# Side-chain variants of a minibinder against Hfq

The binder covers a surface of the bacterial RNA-binding protein Hfq that runs from the C-terminal strand, across a largely hydrophobic helical patch, to a more polar rim.

Target sequence: MDEEKKIVILMTSGPRTPWRCASPFYIAALMAANDAEVEVFFNMDGTNLIRKGIAEKICPTGEGNCFPQNGQKPKTVYDFMRDAKLAGVRFYSCRQAVDSLGLSEEELIPELDGVVPASEFAIRAMEADKLIVF

Starting binder, 89 residues: SDPYAEIAKVFNGGKSFAEQIAAVLAAAFFEAAMADDEEEVAQLRALAGKDPEIAELVKEDLKRMKEAYEGEDSPEAKEIKAKLEKLLN

Modelled complex:
């Protein structure tokens, strides 16, 4: 019947480039809502987004930390990530990146679906219908 | 038509599939090197070696990653440059 499109997103952008961090998850959520199988792989600076406490401090406008407003708070990068997760997007991190940062499982966000070797991600990227690198 | 192709074009800046795969492999090589995971580096070399065009693009990506740190003297930058140099040799 209809073939599900498999889309892989390599997320290498993180807190060092905050203006790059929100739109990948917005687009991932949109693609998943249109019946694509979407996986996001976090690597390099992007690995910092799956550390607890990091993405919730990043404003999608790229102006540093989000400033509180009376009764309103700007949507954070973590909010975009949660929206993508609710849409069915799967999140994976690189085993080597997690190890090199010395991160325990308790330090990783609960939305993470797995930690896999870099080579497994490379194979899945080569097999995807579309690959998008951020 | 394929709307996902248009999305990929916008975010990849018009890069070919080989260039995109090379970027994935370069990031993977970097992470394996930073973890001192020689077995994983060897796995990645086998994958990249299946296609000489991709292997050359990976080499160029690693060179550009190293060049991005040339003006930085922090201990972290020095470690990164050393790891990338080892991959290129």
């Amino acid at each position: 019947m209809d073939e599900e499109k498999k889309i892989v997103i390599l997320m290498t952008s993180g807190p060092r480039t905050p203006w790059r961090c929100a739109s990948p998850f917005y687009i991932a959520a949109l693609m998943a809502a249109n019946d694509a199988e979407v996986e996001v792989f976090f690597n390099m600076d992007g690995t910092n987004l799956i550390r607890k406490g990091i993405a919730e401090k990043i404003c999608p406008t790229g102006e540093g930390n989000c400033f509180p407003q009376n009764g309103q708070k700007p949507k954070t990068v973590y909010d975009f990530m949660r929206d993508a997760k609710l849409a069915g997007v799967r999140f994976y991190s690189c085993r080597q990146a997690v190890d090199s940062l010395g991160l325990s499982e308790e330090e990783l966000i609960p939305e993470l679906d797995g930690v896999v070797p870099a080579s497994e991600f490379a194979i899945r990227a080569m097999e995807a219908d579309k690959l998008i690198v951020f | 038509s394929d709307p996902y192709a248009e999305i990929a074009k916008v975010f990849n800046g018009g890069k070919s599939f080989a260039e995109q795969i090379a970027a994935v492999l370069a990031a993977a090589f970097f992470e394996a090197a930073m973890a001192d995971d020689e077995e994983e580096v060897a796995q990645l070399r086998a994958l990249a070696g299946k296609d000489p065009e991709i292997a050359e693009l990976v080499k160029e990506d690693l060179k550009r990653m190293k060049e991005a740190y040339e003006g930085e003297d922090s201990p972290e930058a020095k470690e990164i440059k050393a790891k990338l140099e080892k991959l290129l040799n």

Binder helix 1 lies against the target strand K130 to F134. Helix 2 crosses the patch around target F121 and reaches target M44 and Q96, while helix 3 meets target S119. All structures and effects on binding are computed, not measured. Each step makes one or two swaps in the running best, and only improvements are carried forward.

## The middle of helix 2 and the target strand

Step 1 swaps V to F at position 24, where the valine sits among target L10, F121, A122, A125 and L131. The variant shows a loss in predicted affinity and is set aside. It cannot be placed reliably on the target, probably because a site that fits valine is too tight for a phenyl ring.

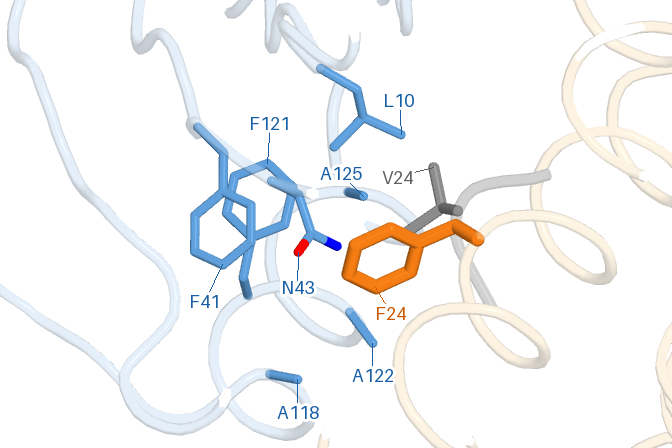
V to F at position 24, with the old side chain gray, the new one orange and target residues, including L10, F121 and A125, blue. Each close-up shows one of several predicted models, with close polar atoms joined by dashes; a bond that most other predictions lack is treated as absent in the text.

Step 2 swaps A to E at position 23, where the alanine grazes target L10. Introduced into the running best, the swap produces a gain in predicted binding and is kept. The glutamate only brushes target L10 and V133, so its own contacts hardly explain the gain. Changes elsewhere may contribute: binder F17 and Q20 add contacts with target L131, and binder A35 forms a backbone hydrogen bond to target S100.

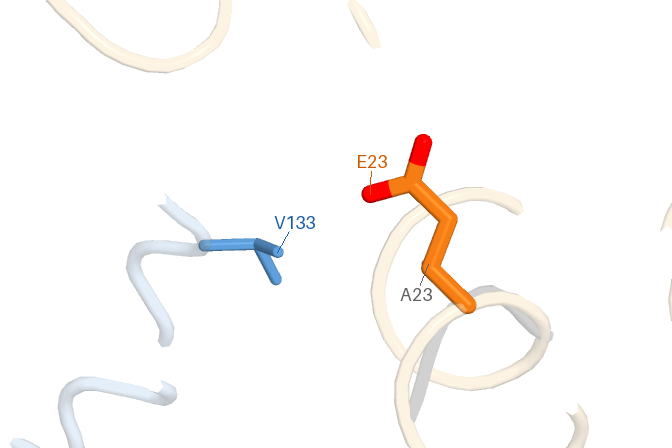
A to E at position 23, beside target V133.

Step 3 swaps A to D at position 5 in helix 1, where the alanine just reaches target K130. In this binder, the swap boosts modelled binding and is carried forward. The aspartate rests against that lysine and forms a salt bridge with it, so charge pairing is the likely benefit.

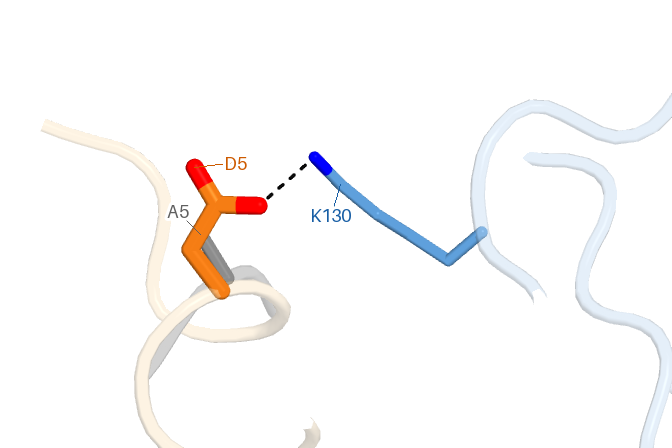
A to D at position 5, beside target K130.

## Helices 2 and 3 over the hydrophobic patch

Step 4 swaps Q to M at position 20 and A to S at position 28. The glutamine hydrogen-bonds to the backbone of target L131, and the alanine contacts target A118. Predicted affinity is about level, and neither swap is kept. The methionine touches target L131 without the hydrogen bond, and the serine skims target N43, A118 and F121. Both may be tolerated, or their effects may cancel.

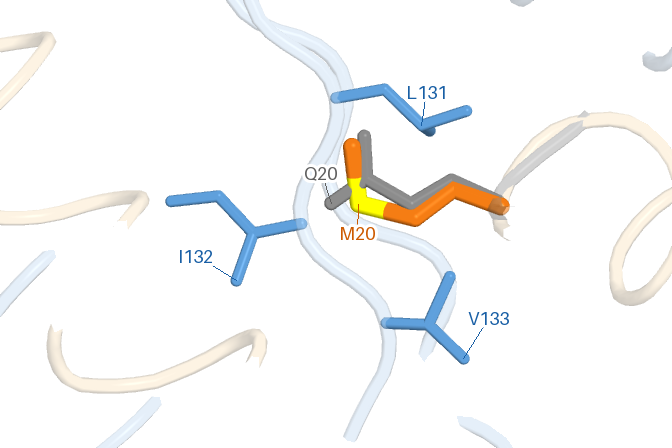
Q to M at position 20, with target L131, I132 and V133.

Step 5 swaps I to R at position 21 and L to F at position 44. The isoleucine covers target A125, M126 and L131, while the leucine meets target S119. Introduced into the running best, the pair produces a large loss in predicted binding and is dropped. No dependable complex emerges. A charge on the hydrophobic patch or crowding under helix 3 could be responsible.

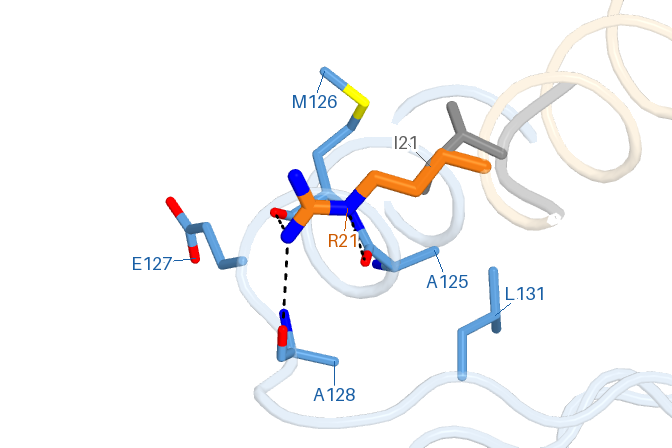
I to R at position 21, near target A125, M126 and L131.

## Helix 2 at the polar rim

Step 6 swaps A to W at position 32, where the alanine lightly touches target Q96. In this binder, the swap sharply reduces predicted binding and is discarded. The binder's placement becomes uncertain, suggesting that even this lightly engaged position lacks room for an indole.

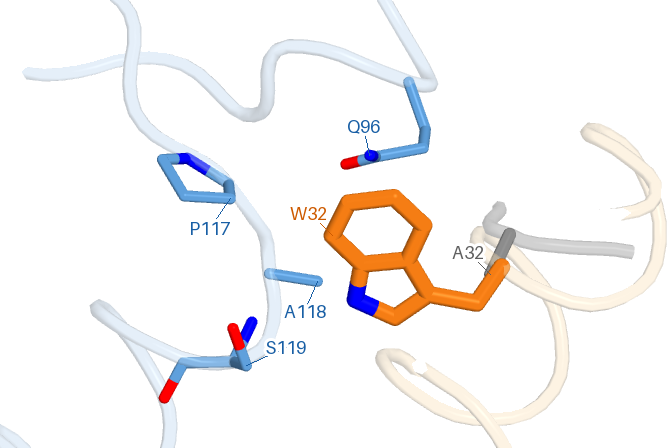
A to W at position 32, with target Q96, P117, A118 and S119.

Step 7 swaps E to W at position 31. The glutamate lies among target N43, M44, C94 and A97 and hydrogen-bonds to the backbone of that methionine. The variant shows a large loss in predicted affinity and is not kept. Its contacts cannot be assigned with confidence. Tryptophan cannot accept a hydrogen bond as a carboxylate does, and it probably overfills the site.

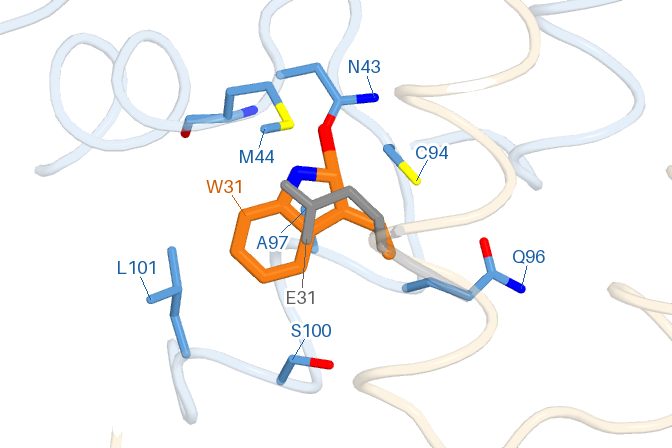
E to W at position 31, among target N43, M44, C94 and A97.

Step 8 swaps A to N at position 35, where the alanine lies against target Q96 and makes a backbone hydrogen bond to target S100. Introduced into the running best, the swap produces a large loss in computed binding and is rejected. The bound arrangement is unresolved. Asparagine is larger and less favorable in helices, so it may disturb the close approach of this helix end.

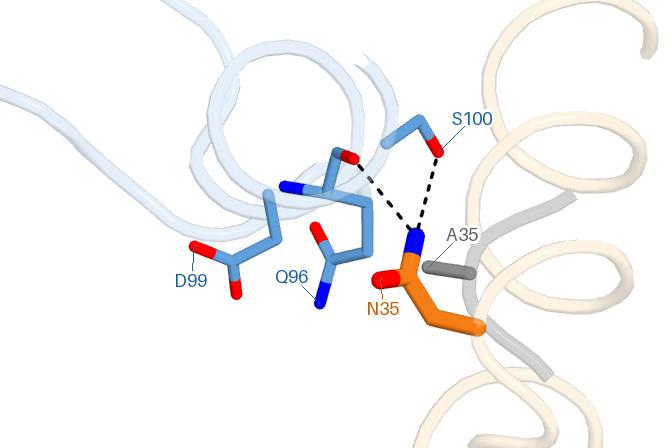
A to N at position 35, with target Q96, D99 and S100.

## Contacts along the three interface helices

Step 9 swaps N to R at position 12 and E to I at position 31. The asparagine, in helix 1, touches target I132 and hydrogen-bonds to the backbone of target L131, as the glutamate does to that of target M44. In this binder, the pair greatly reduces predicted binding and is dropped. No reliable interface forms. Removing side chains suited to the target backbone is a plausible cause, although the share of each swap is unknown.

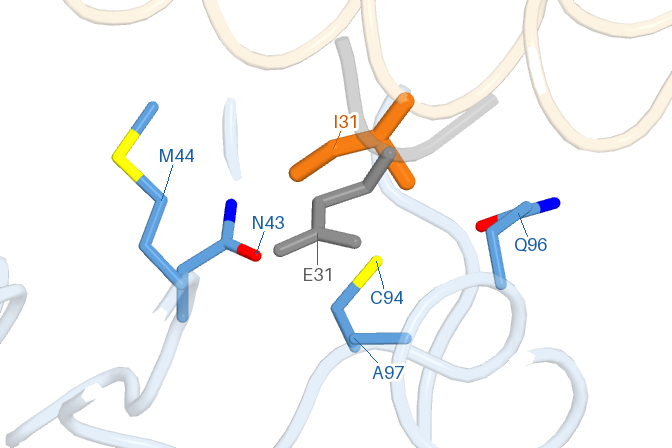
E to I at position 31, among target N43, M44, C94 and A97.

Step 10 swaps Y to D at position 4 in helix 1, where the tyrosine spans target K5, I7, M31, A36 and K130. The variant loses predicted affinity, and the tyrosine stays. The aspartate reaches only target I7 and M31, and binder N12 loses contact with target I132. A new salt bridge from binder D5 to target K5 apparently cannot make up for the ring's broad coverage.

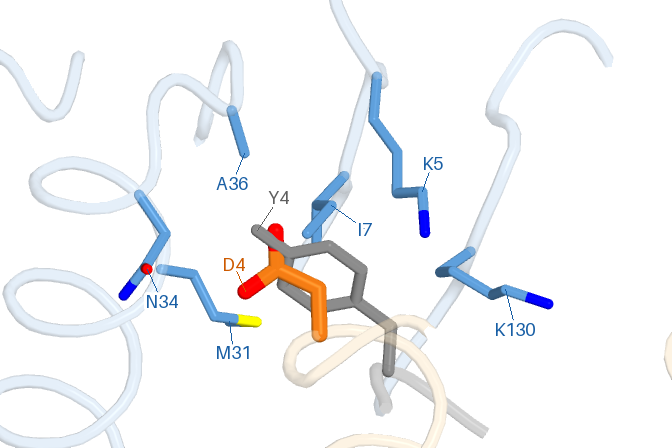
Y to D at position 4, near target K5, I7, M31 and K130.

Step 11 swaps A to V at position 27 and Q to K at position 43. The alanine, in helix 2, touches target M44, and the glutamine, in helix 3, hydrogen-bonds to target S119. Introduced into the running best, the pair produces a gain in predicted binding, and both swaps are kept. The valine contacts target L10, N43 and M44, while the lysine rests on target S119 without the hydrogen bond. Binder E31 and M34 gain hydrogen bonds to target N43 and S100, respectively, although binder V24 loses some packing. Valine may fill spare space, but neither swap is tested alone.

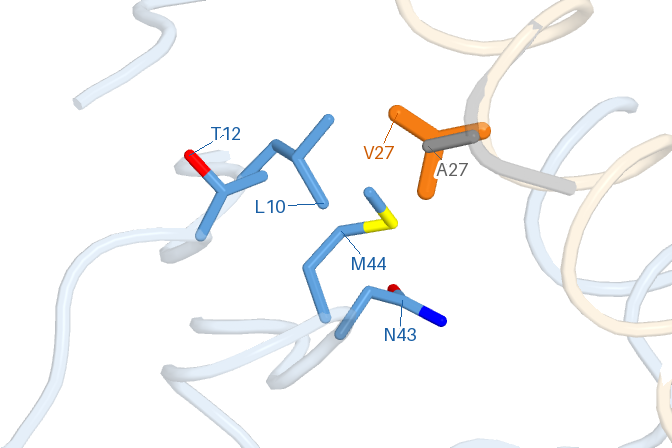
A to V at position 27, with target L10, T12, N43 and M44.

Step 12 swaps Q to Y at position 20, where the glutamine lies against target L131 and bonds to its backbone. In this binder, the swap strongly reduces modelled binding and is discarded, with no trustworthy placement on the target. Because the methionine variant loses the same bond at little net cost, the rigid bulk of the ring is the likelier problem.

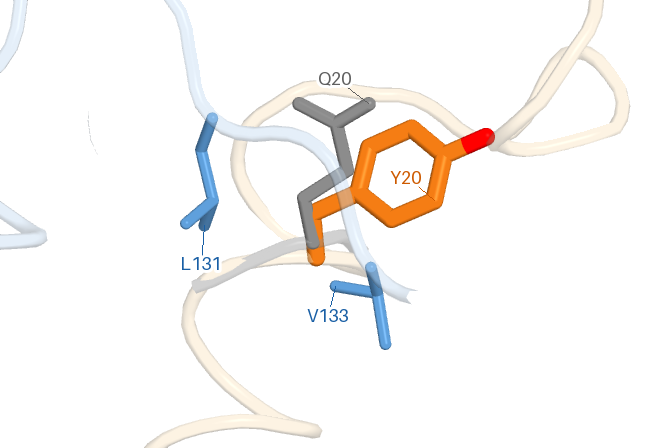
Q to Y at position 20, beside target L131 and V133.

Step 13 swaps F to I at position 11 in helix 1, where the ring contacts target I27 and F134. The variant roughly matches the running best in predicted affinity and is not adopted. The isoleucine makes no lasting target contact, and binder D2, Y4 and D5 lose interactions, while binder P3 meets target W19. These contacts do not readily explain the unchanged result.

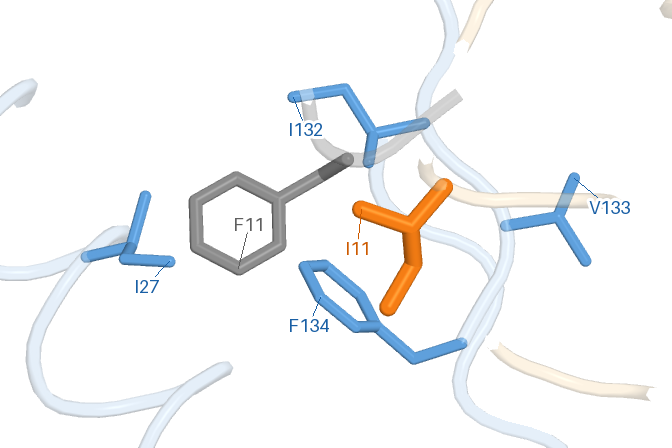
F to I at position 11, with target I27, I132, V133 and F134.

## The hydrophobic patch and the adjoining strand

Step 14 swaps Q to I at position 20 and L to N at position 44. The glutamine bonds to the backbone of target L131, and the leucine covers target A118 and S119. Introduced into the running best, the pair produces a large loss in predicted binding and is dropped. The isoleucine touches target L131 without the bond, and the asparagine retains only target S119. Branching near the backbone at position 20 or lost hydrophobic packing at position 44 may be responsible.

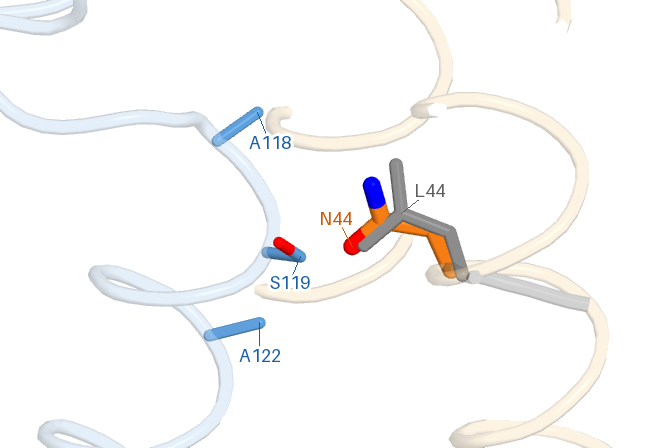
L to N at position 44, with target A118, S119 and A122.

Step 15 swaps E to D at position 23 and A to F at position 28. The glutamate grazes target V133, and the alanine sits against target A118. In this binder, the pair severely reduces computed binding and is set aside. The complex is too uncertain to show new contacts. A ring in the alanine's space probably clashes, though the shorter, less helix-friendly aspartate may also contribute.

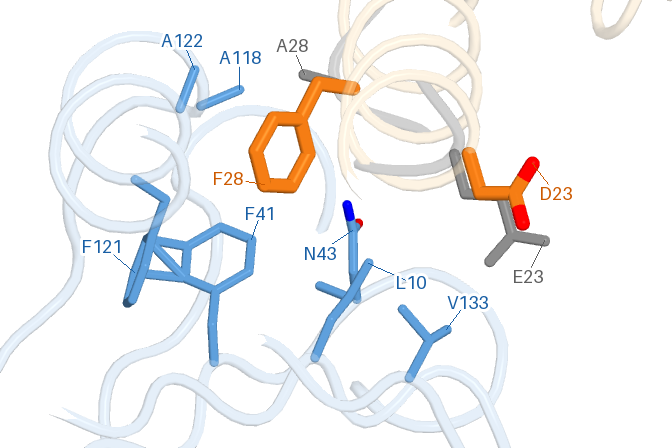
A to F at position 28 and E to D at position 23, near target L10, A118, F121 and V133.

Step 16 swaps A to V at position 8 and Q to S at position 20. The alanine, in helix 1, only skims target K130 and I132, while the glutamine bonds to the backbone of target L131. The variant gains predicted affinity, and both swaps are carried forward. The valine settles against target K130 and I132, and the serine touches target L131 without the bond. Binder I7, F11 and V24 gain contacts with target I27, S23 and L10, respectively, while binder D5 loses its packing against target K130. Added bulk at one site and less at the other may together improve the fit.

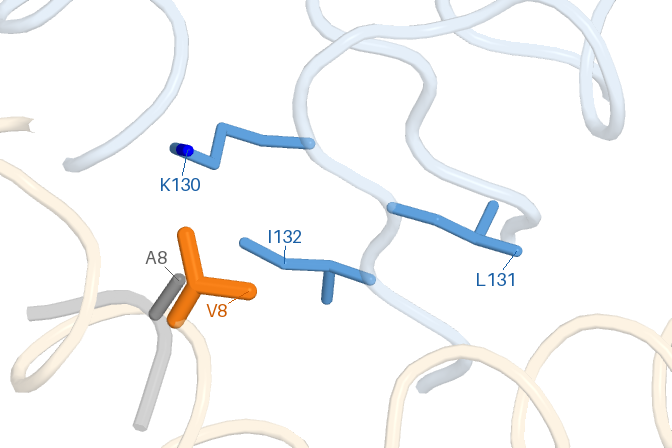
A to V at position 8, with target K130, L131 and I132.

Step 17 swaps F to K at position 17 and G to D at position 71. The phenylalanine, in helix 2, rests on target L131, and the glycine lies in a loop with no persistent target contact. Introduced into the running best, the pair produces essentially no net change in predicted binding and is not kept. The lysine hydrogen-bonds to the backbone of target A128, the aspartate remains unengaged, and binder I21 loses contact with target L131. The new bond may offset the lost packing.

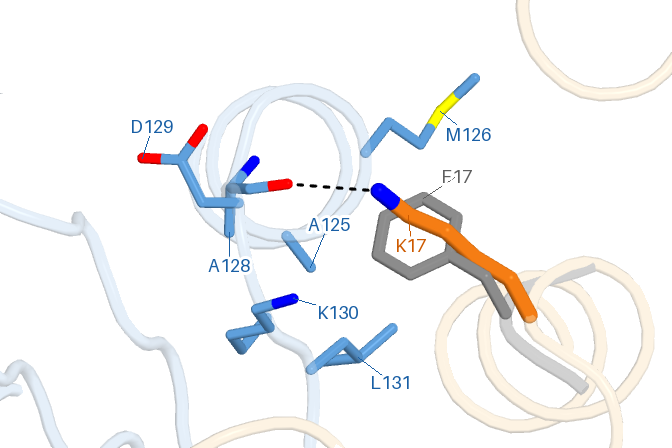
F to K at position 17, near target M126, A128 and L131.

## The interface as a whole

The best design comes from step 16, and its predicted binding is far stronger than that of the start. It carries the new binder residues D5, V8, S20, E23, V27 and K43 in a confidently modelled interface.

Final binder: SDPYDEIVKVFNGGKSFAESIAEVLAVAFFEAAMADDEEEVAKLRALAGKDPEIAELVKEDLKRMKEAYEGEDSPEAKEIKAKLEKLLN

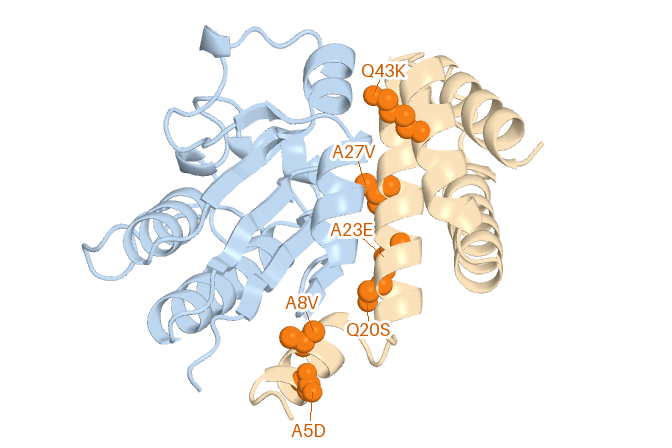
The whole final complex, with the target pale blue, the binder pale orange and side chains that differ from the start as orange spheres.

On helix 1, the predictions favor a broad aromatic side chain at position 4 and an acid at position 5 to pair with target K130. Compact hydrophobic residues at binder positions 8, 21, 24 and 27 cover the strand and neighboring patch, although only position 24 is tested alone. Binder N12 and E31 supply hydrogen bonds to the target backbone, and glutamate is preferred to alanine at position 23. The best design also has a small residue at position 20 and leucine at position 44, both supported by paired swaps.

The main thing to avoid is added bulk where helix 2 meets the target. Every variant with a new aromatic ring at binder position 20, 24, 28, 31 or 32 loses predicted affinity, as does the one with asparagine at position 35. The predictions favor keeping positions 28, 32 and 35 small, and enlarging side chains only modestly, as from alanine to valine, where the surface leaves room.